# Designing an antibody Fv against an AsmA-like C-terminal domain-containing protein

The target is an AsmA-like C-terminal domain-containing protein from Reyranella.

Target sequence: MRGTGRLAGSDGQAFGPADYDVDGYLMNTGRVVASGELRMPAEALTLAFGRNDLRLFTEDLGVLTVRFSGKRQNPNEEAAHIDVTEGLPPAKKWRH

Starting heavy and light chains, each numbered sequentially: VH: EVQLVESGGGLVQPGGSLRLSCAASGLHTQQQQDRWVRQAPGKGLEWVSLISQEGLTLYADSVKGRFIISRHNSKNILYLQMNSLRAEDTAVYFCARYDDDTKKTVWGQGTAVTVSA VL: DIQLTQSPSFLSASVGDRVTITCRASQGIDIDLAWYQQKPGRAPKLLIYAAYILASGVPSRFSGSGSGTVFTLTISSLQPEDFATYYCQQGYKPPYTFGQGTKLEIK

The predicted pose of the binder on its target:
Amino acid sequence: MRGTGRLAGSDGQAFGPADYDVDGYLMNTGRVVASGELRMPAEALTLAFGRNDLRLFTEDLGVLTVRFSGKRQNPNEEAAHIDVTEGLPPAKKWRH
Amino acid sequence: EVQLVESGGGLVQPGGSLRLSCAASGLHTQQQQDRWVRQAPGKGLEWVSLISQEGLTLYADSVKGRFIISRHNSKNILYLQMNSLRAEDTAVYFCARYDDDTKKTVWGQGTAVTVSA
Amino acid sequence: DIQLTQSPSFLSASVGDRVTITCRASQGIDIDLAWYQQKPGRAPKLLIYAAYILASGVPSRFSGSGSGTVFTLTISSLQPEDFATYYCQQGYKPPYTFGQGTKLEIK
């Protein structure tokens, strides 16, 4: 699943545009989740990284709950690993 | 529960300096983002400055080069060093902190700065 | 810098009224707009973010809409505690400017 969106926190802080590229899967509990990459300007990533209240407002998938996973090795990097924990459409819609 | 208390406001002459402090109280040890917002008497809100958890600083054009936001993480204190003060800097200064445990921004009650000859 | 212009600047209304406040941006800001309420002598309180998302603990009579350059805050049935000044703020790019405010008074 690839697309674009805008990242924001629940305190009203906006972080600007982001491109996502994530793979979805169905958990044993019946929950749908995804993981992959979020691309955005390095300064915006620095502002957003480490927050646990992030929402990605997508054009195609609606509003996703996301969090960064892993570490940033270089503050100039424009990509970071994310997990999508809520807001994904049913697995039937992921066919590509 | 985090509470924020501003201090360091007062009367100062044009060209003078002040340092505002914002002390956080509570059991939270993690800081995400801190900011200063000001409000001149009888006027609207004005965003002044922000500091991120990683130390990225941003400023309004009206204060850039004169104001310095900083933070002492172990003391849990946010600072605003205000230099070359002007009459238009007269305002109540609020600090605000995004608290990742509650996922909310907590605001202080403000400290008044008056810049007058 | 992005300028935000609110209309009206002053509004007189009765309890139970539906009120609408408009915020216009000097350039496109997508959905990066927040609404705040402020009562005299108090810090601002977040109501709406991302143009239309209700902040936690905010009554459902508040709603937001818009994208691009024109945004609205609506109170569907005005309550006594809603008499305050309302500000929009853009989060599109620094500096994160506020509108000039809308003062809502009881008629």

All structures and outcomes here are computed predictions, untested by experiment.

## Heavy Leu50 to Asn

Heavy Leu50, in CDR-H2, only grazes the target's Gln13 and Leu47. What happens with a polar Asn here?

Prediction: Binding is much weaker in the model, which finds no reliable pose. Such slight contacts do not explain the drop, though Leu may support the neighbouring loops. The starting design remains the template, the best so far.

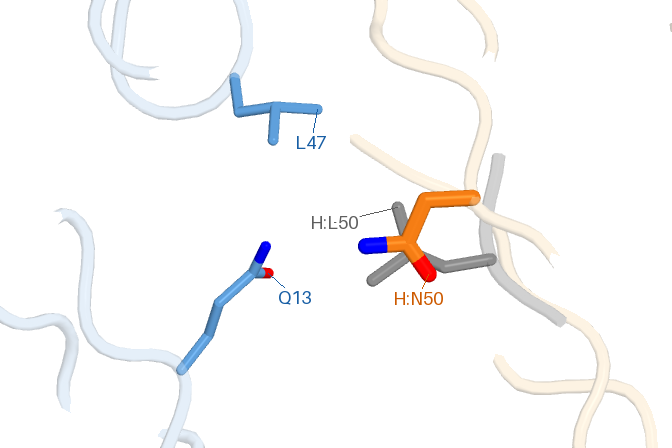
Heavy Leu50 to Asn near Gln13 and Leu47, with the old side chain gray, the new one orange and target residues blue. In every panel, a dashed line is a polar contact in that particular model; the description keeps to bonds found in a majority of the models.

## Light Gly91 to Pro

Light Gly91, in CDR-L3, brushes the target's Ala14. How does a rigid Pro compare?

Prediction: The modelled interaction gets much stronger. Pro lies against the target's Gly12, Gln13 and Ala14, and light Tyr96 gains a hydrogen bond to Gln13. The ring probably fills space that Gly leaves empty. This design becomes the template.

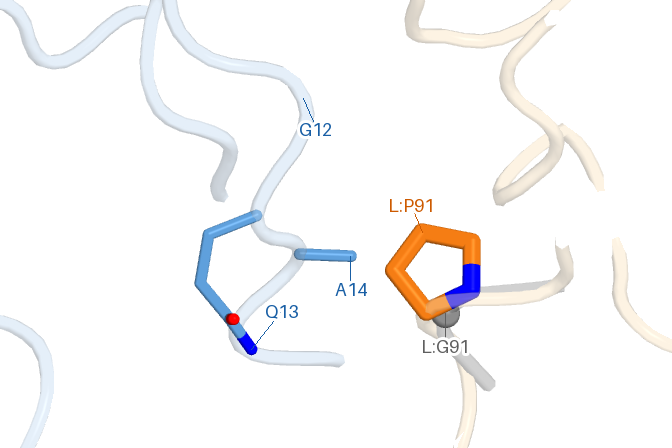
Light Gly91 to Pro beside the target's Gly12, Gln13 and Ala14.

## Heavy Tyr98 to Gln, light Ile53 to Thr

Heavy Tyr98, in CDR-H3, contacts the target's Asp11, Arg51 and Asp53, hydrogen bonding to the last. Light Ile53, in CDR-L2, rests on the target's Phe57. What do smaller polar residues do?

Prediction: Predicted affinity is about the same. Gln hydrogen bonds to Ser10 and Asp53, perhaps offsetting the lost ring, while Thr still meets Phe57. The template stays.

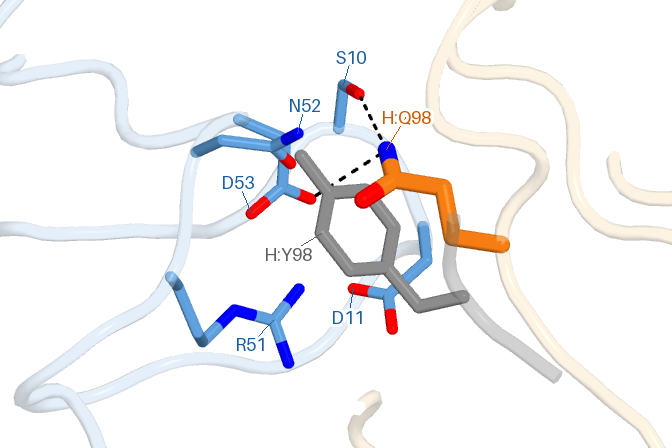
Heavy Tyr98 to Gln near the target's Ser10 and Asp53, with the old binder overlaid on the new pose.

## Light Asp30 to Tyr, light Tyr96 to Thr

Light Asp30, in CDR-L1, forms a salt bridge with the target's Arg6, and light Tyr96 hydrogen bonds to its Gln13. What follows from changing both?

Prediction: Predicted binding is much weaker, with no trustworthy pose. Losing the charge pair, the hydrogen bond or both could be responsible. Neither mutation is kept.

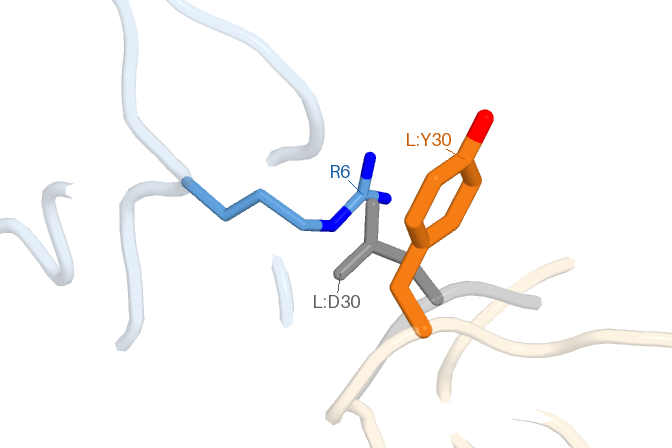
Light Asp30 to Tyr beside the target's Arg6.

## Heavy Asp100 to Trp

Heavy Asp100, in CDR-H3, touches the target's Arg51 and hydrogen bonds to Asn52, but sits near the like-charged Asp53. How does a large neutral ring fare?

Prediction: The mutation is predicted to weaken binding. Trp contacts Arg51 and Asn52 and keeps a hydrogen bond through its backbone. Losing Asp's side-chain bonding may outweigh the relief from repulsion in this template, which stays.

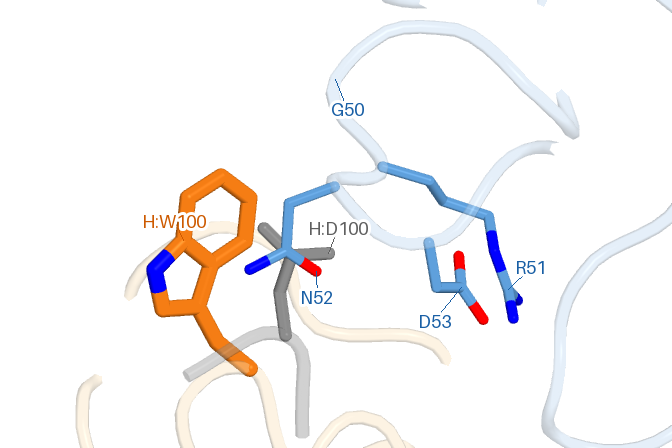
Heavy Asp100 to Trp near the target's Arg51, Asn52 and Asp53.

## Heavy Gln33 to Tyr

Heavy Gln33, in CDR-H1, hydrogen bonds to the target's Arg51 and the backbone of Leu47. What does an aromatic residue do here?

Prediction: Predicted affinity is higher. Tyr trades those bonds for packing against Gln13, Leu47 and Arg51. Its broad ring likely suits Leu47 and the nonpolar stems of the other two. This is the new template.

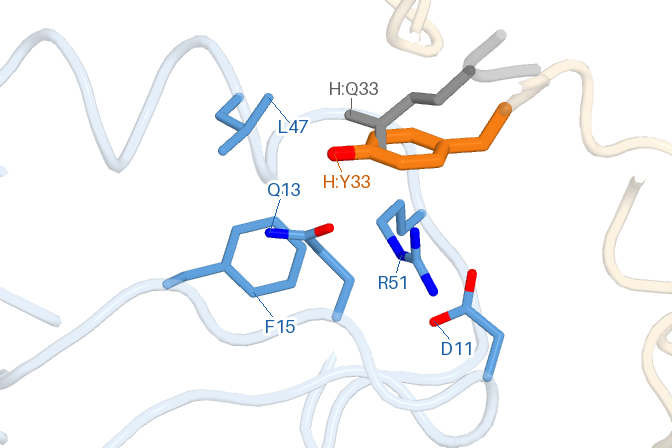
Heavy Gln33 to Tyr among the target's Gln13, Leu47 and Arg51.

## Heavy Tyr33 to Lys, light Tyr52 to Arg

Heavy Tyr33 sits against the target's Gln13, Leu47 and Arg51, and light Tyr52, in CDR-L2, against its Phe57. What if both become positively charged?

Prediction: The modelled interaction barely changes. Lys contacts Arg51 despite their like charges, and Arg only skims Phe57 and Val63. The contacts do not explain this tolerance. The template is unchanged.

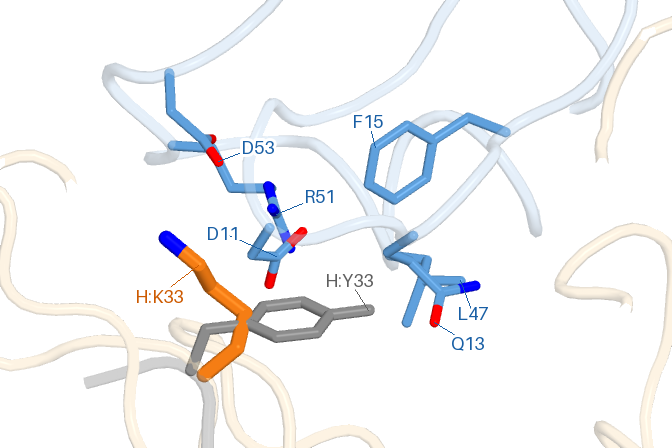
Heavy Tyr33 to Lys near the target's Gln13, Leu47 and Arg51.

## Heavy Tyr98 to Thr

Heavy Tyr98 now contacts the target's Ser10, Asp11 and Asp53, with a hydrogen bond to Ser10. How does a short Thr compare?

Prediction: Predicted binding is weaker. Thr hydrogen bonds to Asp11 but seems too short for Ser10 and Asp53, which both Tyr and Gln can reach. The template keeps Tyr.

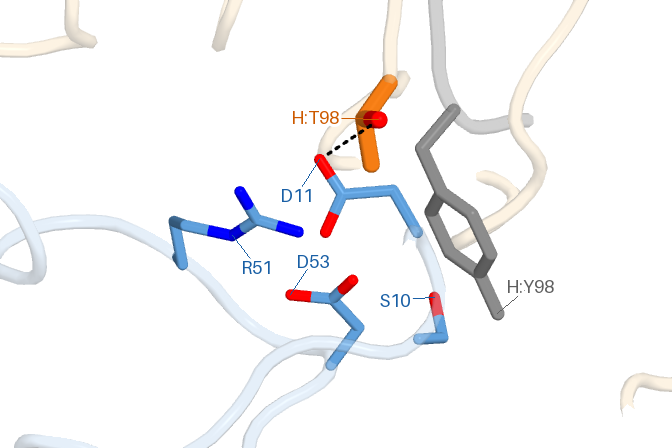
Heavy Tyr98 to Thr near the target's Ser10, Asp11 and Asp53.

## Light Ile31 to Trp, light Ala50 to Ile

Light Ile31, in CDR-L1, and light Ala50, in CDR-L2, both touch the target's Phe57. What does extra bulk do?

Prediction: The pair is predicted to weaken binding greatly. Trp contacts Arg6 instead of Phe57, while Ile meets Ala8 and Phe57. Heavy Tyr98 loses packing on Ser10 and Asp11, suggesting that the bulk shifts the fit. Both mutations are dropped.

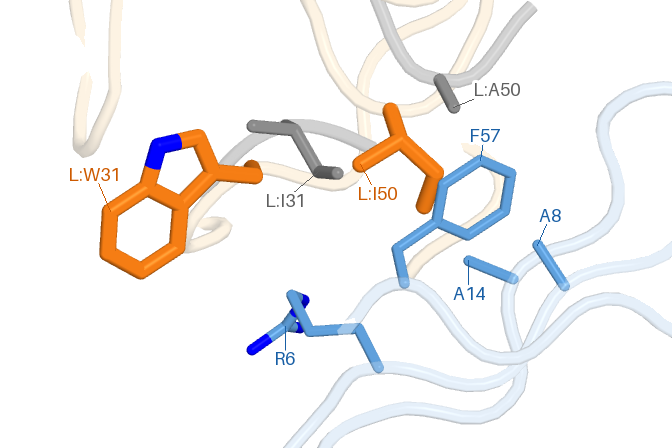
Light Ile31 to Trp and Ala50 to Ile near the target's Arg6, Ala8 and Phe57.

## Heavy Leu50 to Gln, heavy Tyr98 to Arg

Heavy Leu50 lies at the edge of the target's Gln13 and Leu47, while heavy Tyr98 spans its Ser10, Asp11 and Asp53. How do Gln and Arg fit?

Prediction: Predicted affinity is much lower. Gln hydrogen bonds to Gln13. Arg bonds to Asn52 and forms a salt bridge with Asp53, but approaches the positive Arg51. Repulsion or the loss of Leu50 may outweigh these gains, and the template stays.

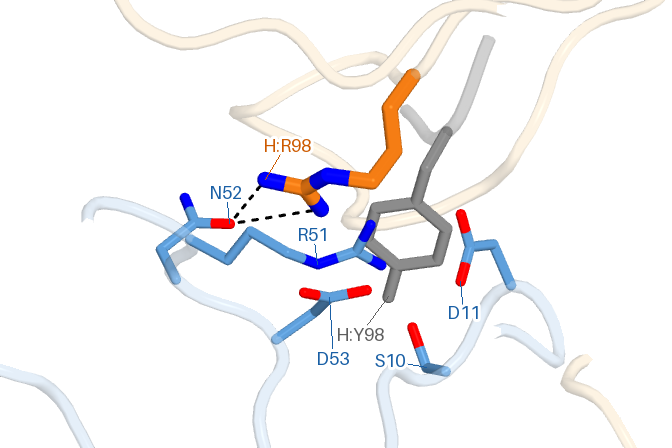
Heavy Tyr98 to Arg near the target's Arg51, Asn52 and Asp53.

## Heavy Asp100 to Tyr, light Pro91 to Leu

In this template heavy Asp100 scarcely reaches the target's Asn52, and light Pro91 covers its Gly12, Gln13 and Ala14. What do larger residues change?

Prediction: Predicted binding holds roughly steady. Tyr lies along Gly50, Arg51 and Asn52, adding hydrogen bonds, while Leu keeps Gln13 and Ala14 but loses Gly12. Gains and losses may cancel. Neither mutation is carried forward.

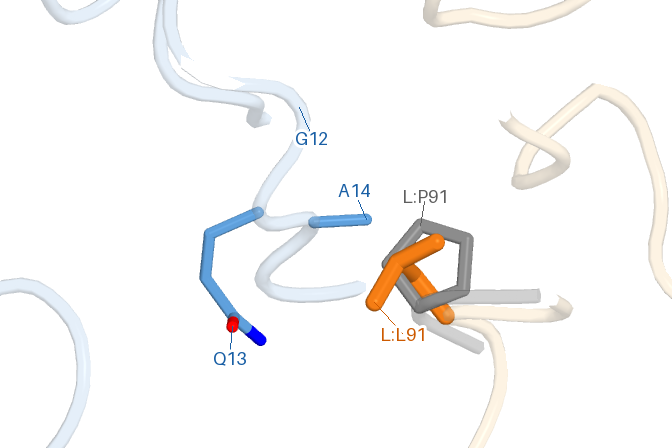
Light Pro91 to Leu beside the target's Gly12, Gln13 and Ala14.

## Heavy Glu54 to Phe, light Ala50 to Trp

Heavy Glu54, in CDR-H2, touches the target's Phe49, and light Ala50 its Phe57. What happens when rings face these rings?

Prediction: The modelled interaction gets much weaker. Phe keeps the Phe49 contact, and Trp spreads over Ala8, Gly9, Arg55 and Phe57, but light Tyr52 loses Phe57. Crowding at light position 50 is plausible again, though unproven. The template stays.

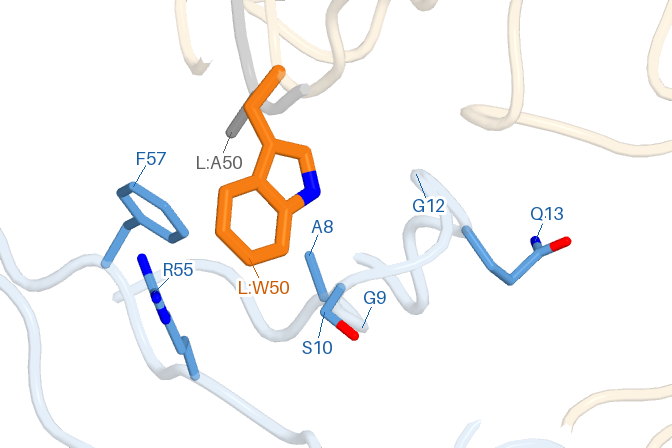
Light Ala50 to Trp near the target's Ala8, Gly9, Arg55 and Phe57.

## Heavy Tyr98 to Thr, light Ile53 to Trp

Heavy Tyr98 contacts the target's Ser10, Asp11 and Asp53, while light Ile53 touches only its Phe57. What comes of shrinking one and enlarging the other?

Prediction: Predicted binding is stronger. Thr nestles against Asp11 and hydrogen bonds to it, and Trp covers the strand residues Arg55, Phe57 and Val63. Since Thr98 alone is unfavorable on the same template, Trp's wider coverage probably supplies the gain. Both mutations enter the template.

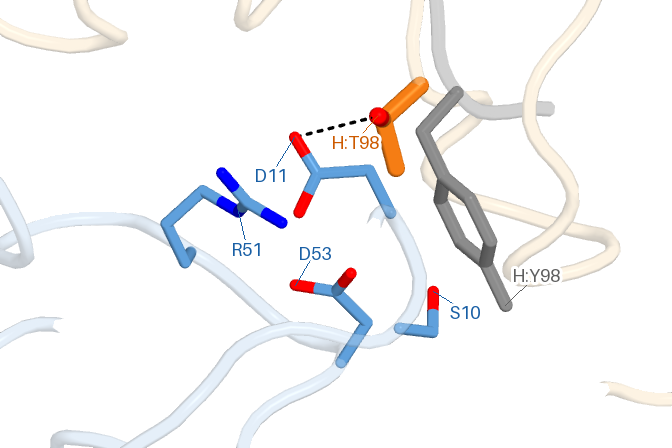
Heavy Tyr98 to Thr among the target's Ser10, Asp11, Arg51 and Asp53.

## Heavy Tyr33 to Ile, heavy Glu54 to Asp

Heavy Tyr33 now contacts the target's Gln13, Phe15, Leu47 and Arg51, and heavy Glu54 its Phe49. How do shorter side chains fare?

Prediction: Predicted affinity falls sharply. Ile retains only Arg51, Asp merely grazes Thr46, and neighbouring CDR-H2 residues lose packing. Either mutation could be loosening this side of the interface. Both are discarded.

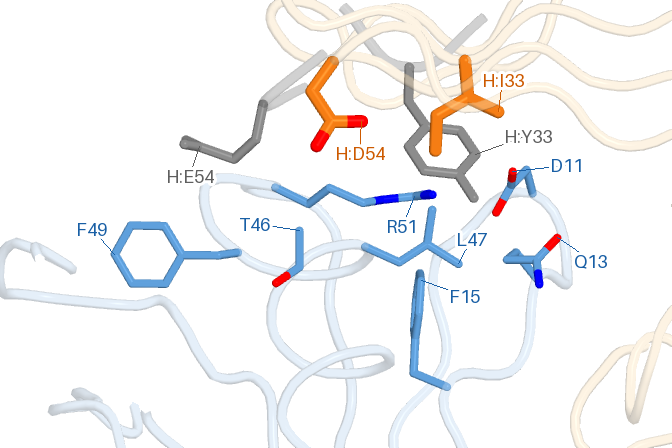
Heavy Tyr33 to Ile and Glu54 to Asp near the target's Thr46, Leu47, Phe49 and Arg51.

## Heavy Tyr33 to Gln

Heavy Tyr33 sits among the target's Gln13, Phe15, Leu47 and Arg51. What does the original Gln do in this template?

Prediction: The reversal is predicted to weaken binding. Gln makes only faint contact with those residues and Asp11, supporting the idea that the ring fills this space better. Tyr stays.

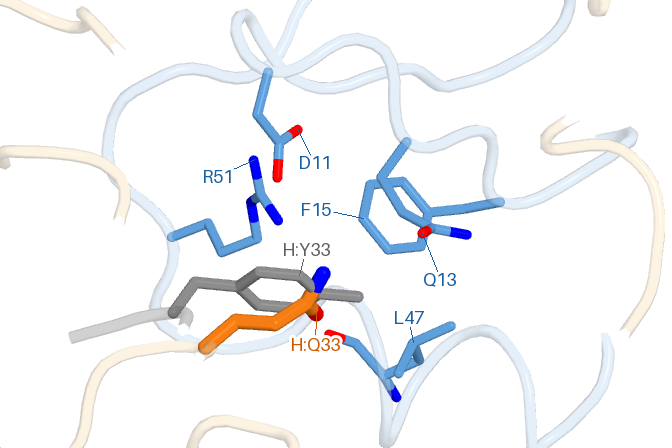
Heavy Tyr33 to Gln among the target's Gln13, Phe15, Leu47 and Arg51.

## The final design

The best design combines heavy Gln33 to Tyr and Tyr98 to Thr with light Ile53 to Trp and Gly91 to Pro. Its predicted binding is much stronger than the starting design's, and its interface is modelled confidently.

Final sequences: VH: EVQLVESGGGLVQPGGSLRLSCAASGLHTQQQYDRWVRQAPGKGLEWVSLISQEGLTLYADSVKGRFIISRHNSKNILYLQMNSLRAEDTAVYFCARTDDDTKKTVWGQGTAVTVSA VL: DIQLTQSPSFLSASVGDRVTITCRASQGIDIDLAWYQQKPGRAPKLLIYAAYWLASGVPSRFSGSGSGTVFTLTISSLQPEDFATYYCQQPYKPPYTFGQGTKLEIK

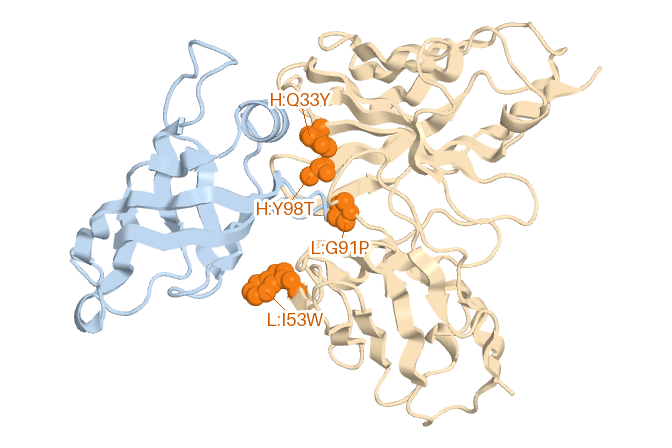
The final complex, with the target pale blue, the binder pale orange and the mutated side chains as orange spheres.

## What this target wants

The predictions favor rings at three positions: Tyr at heavy 33 against the target's Gln13, Phe15, Leu47 and Arg51; Pro at light 91 against its Gly12 to Ala14; and Trp at light 53 over its Arg55, Phe57 and Val63.

Charge pairs accompany this packing in the model. Light Asp30 and Asp32 meet the target's Arg6, and heavy Arg35 meets its Asp11. Heavy 98 appears to suit a neutral hydrogen bond donor, though the final Thr is no improvement alone.

The predictions argue against a polar residue at heavy 50 and, on the template tested, Trp at heavy 100. With less certainty, because the mutations come in pairs, they discourage bulk at light 31 and 50, Arg at heavy 98, and replacing heavy Glu54, light Asp30 or light Tyr96.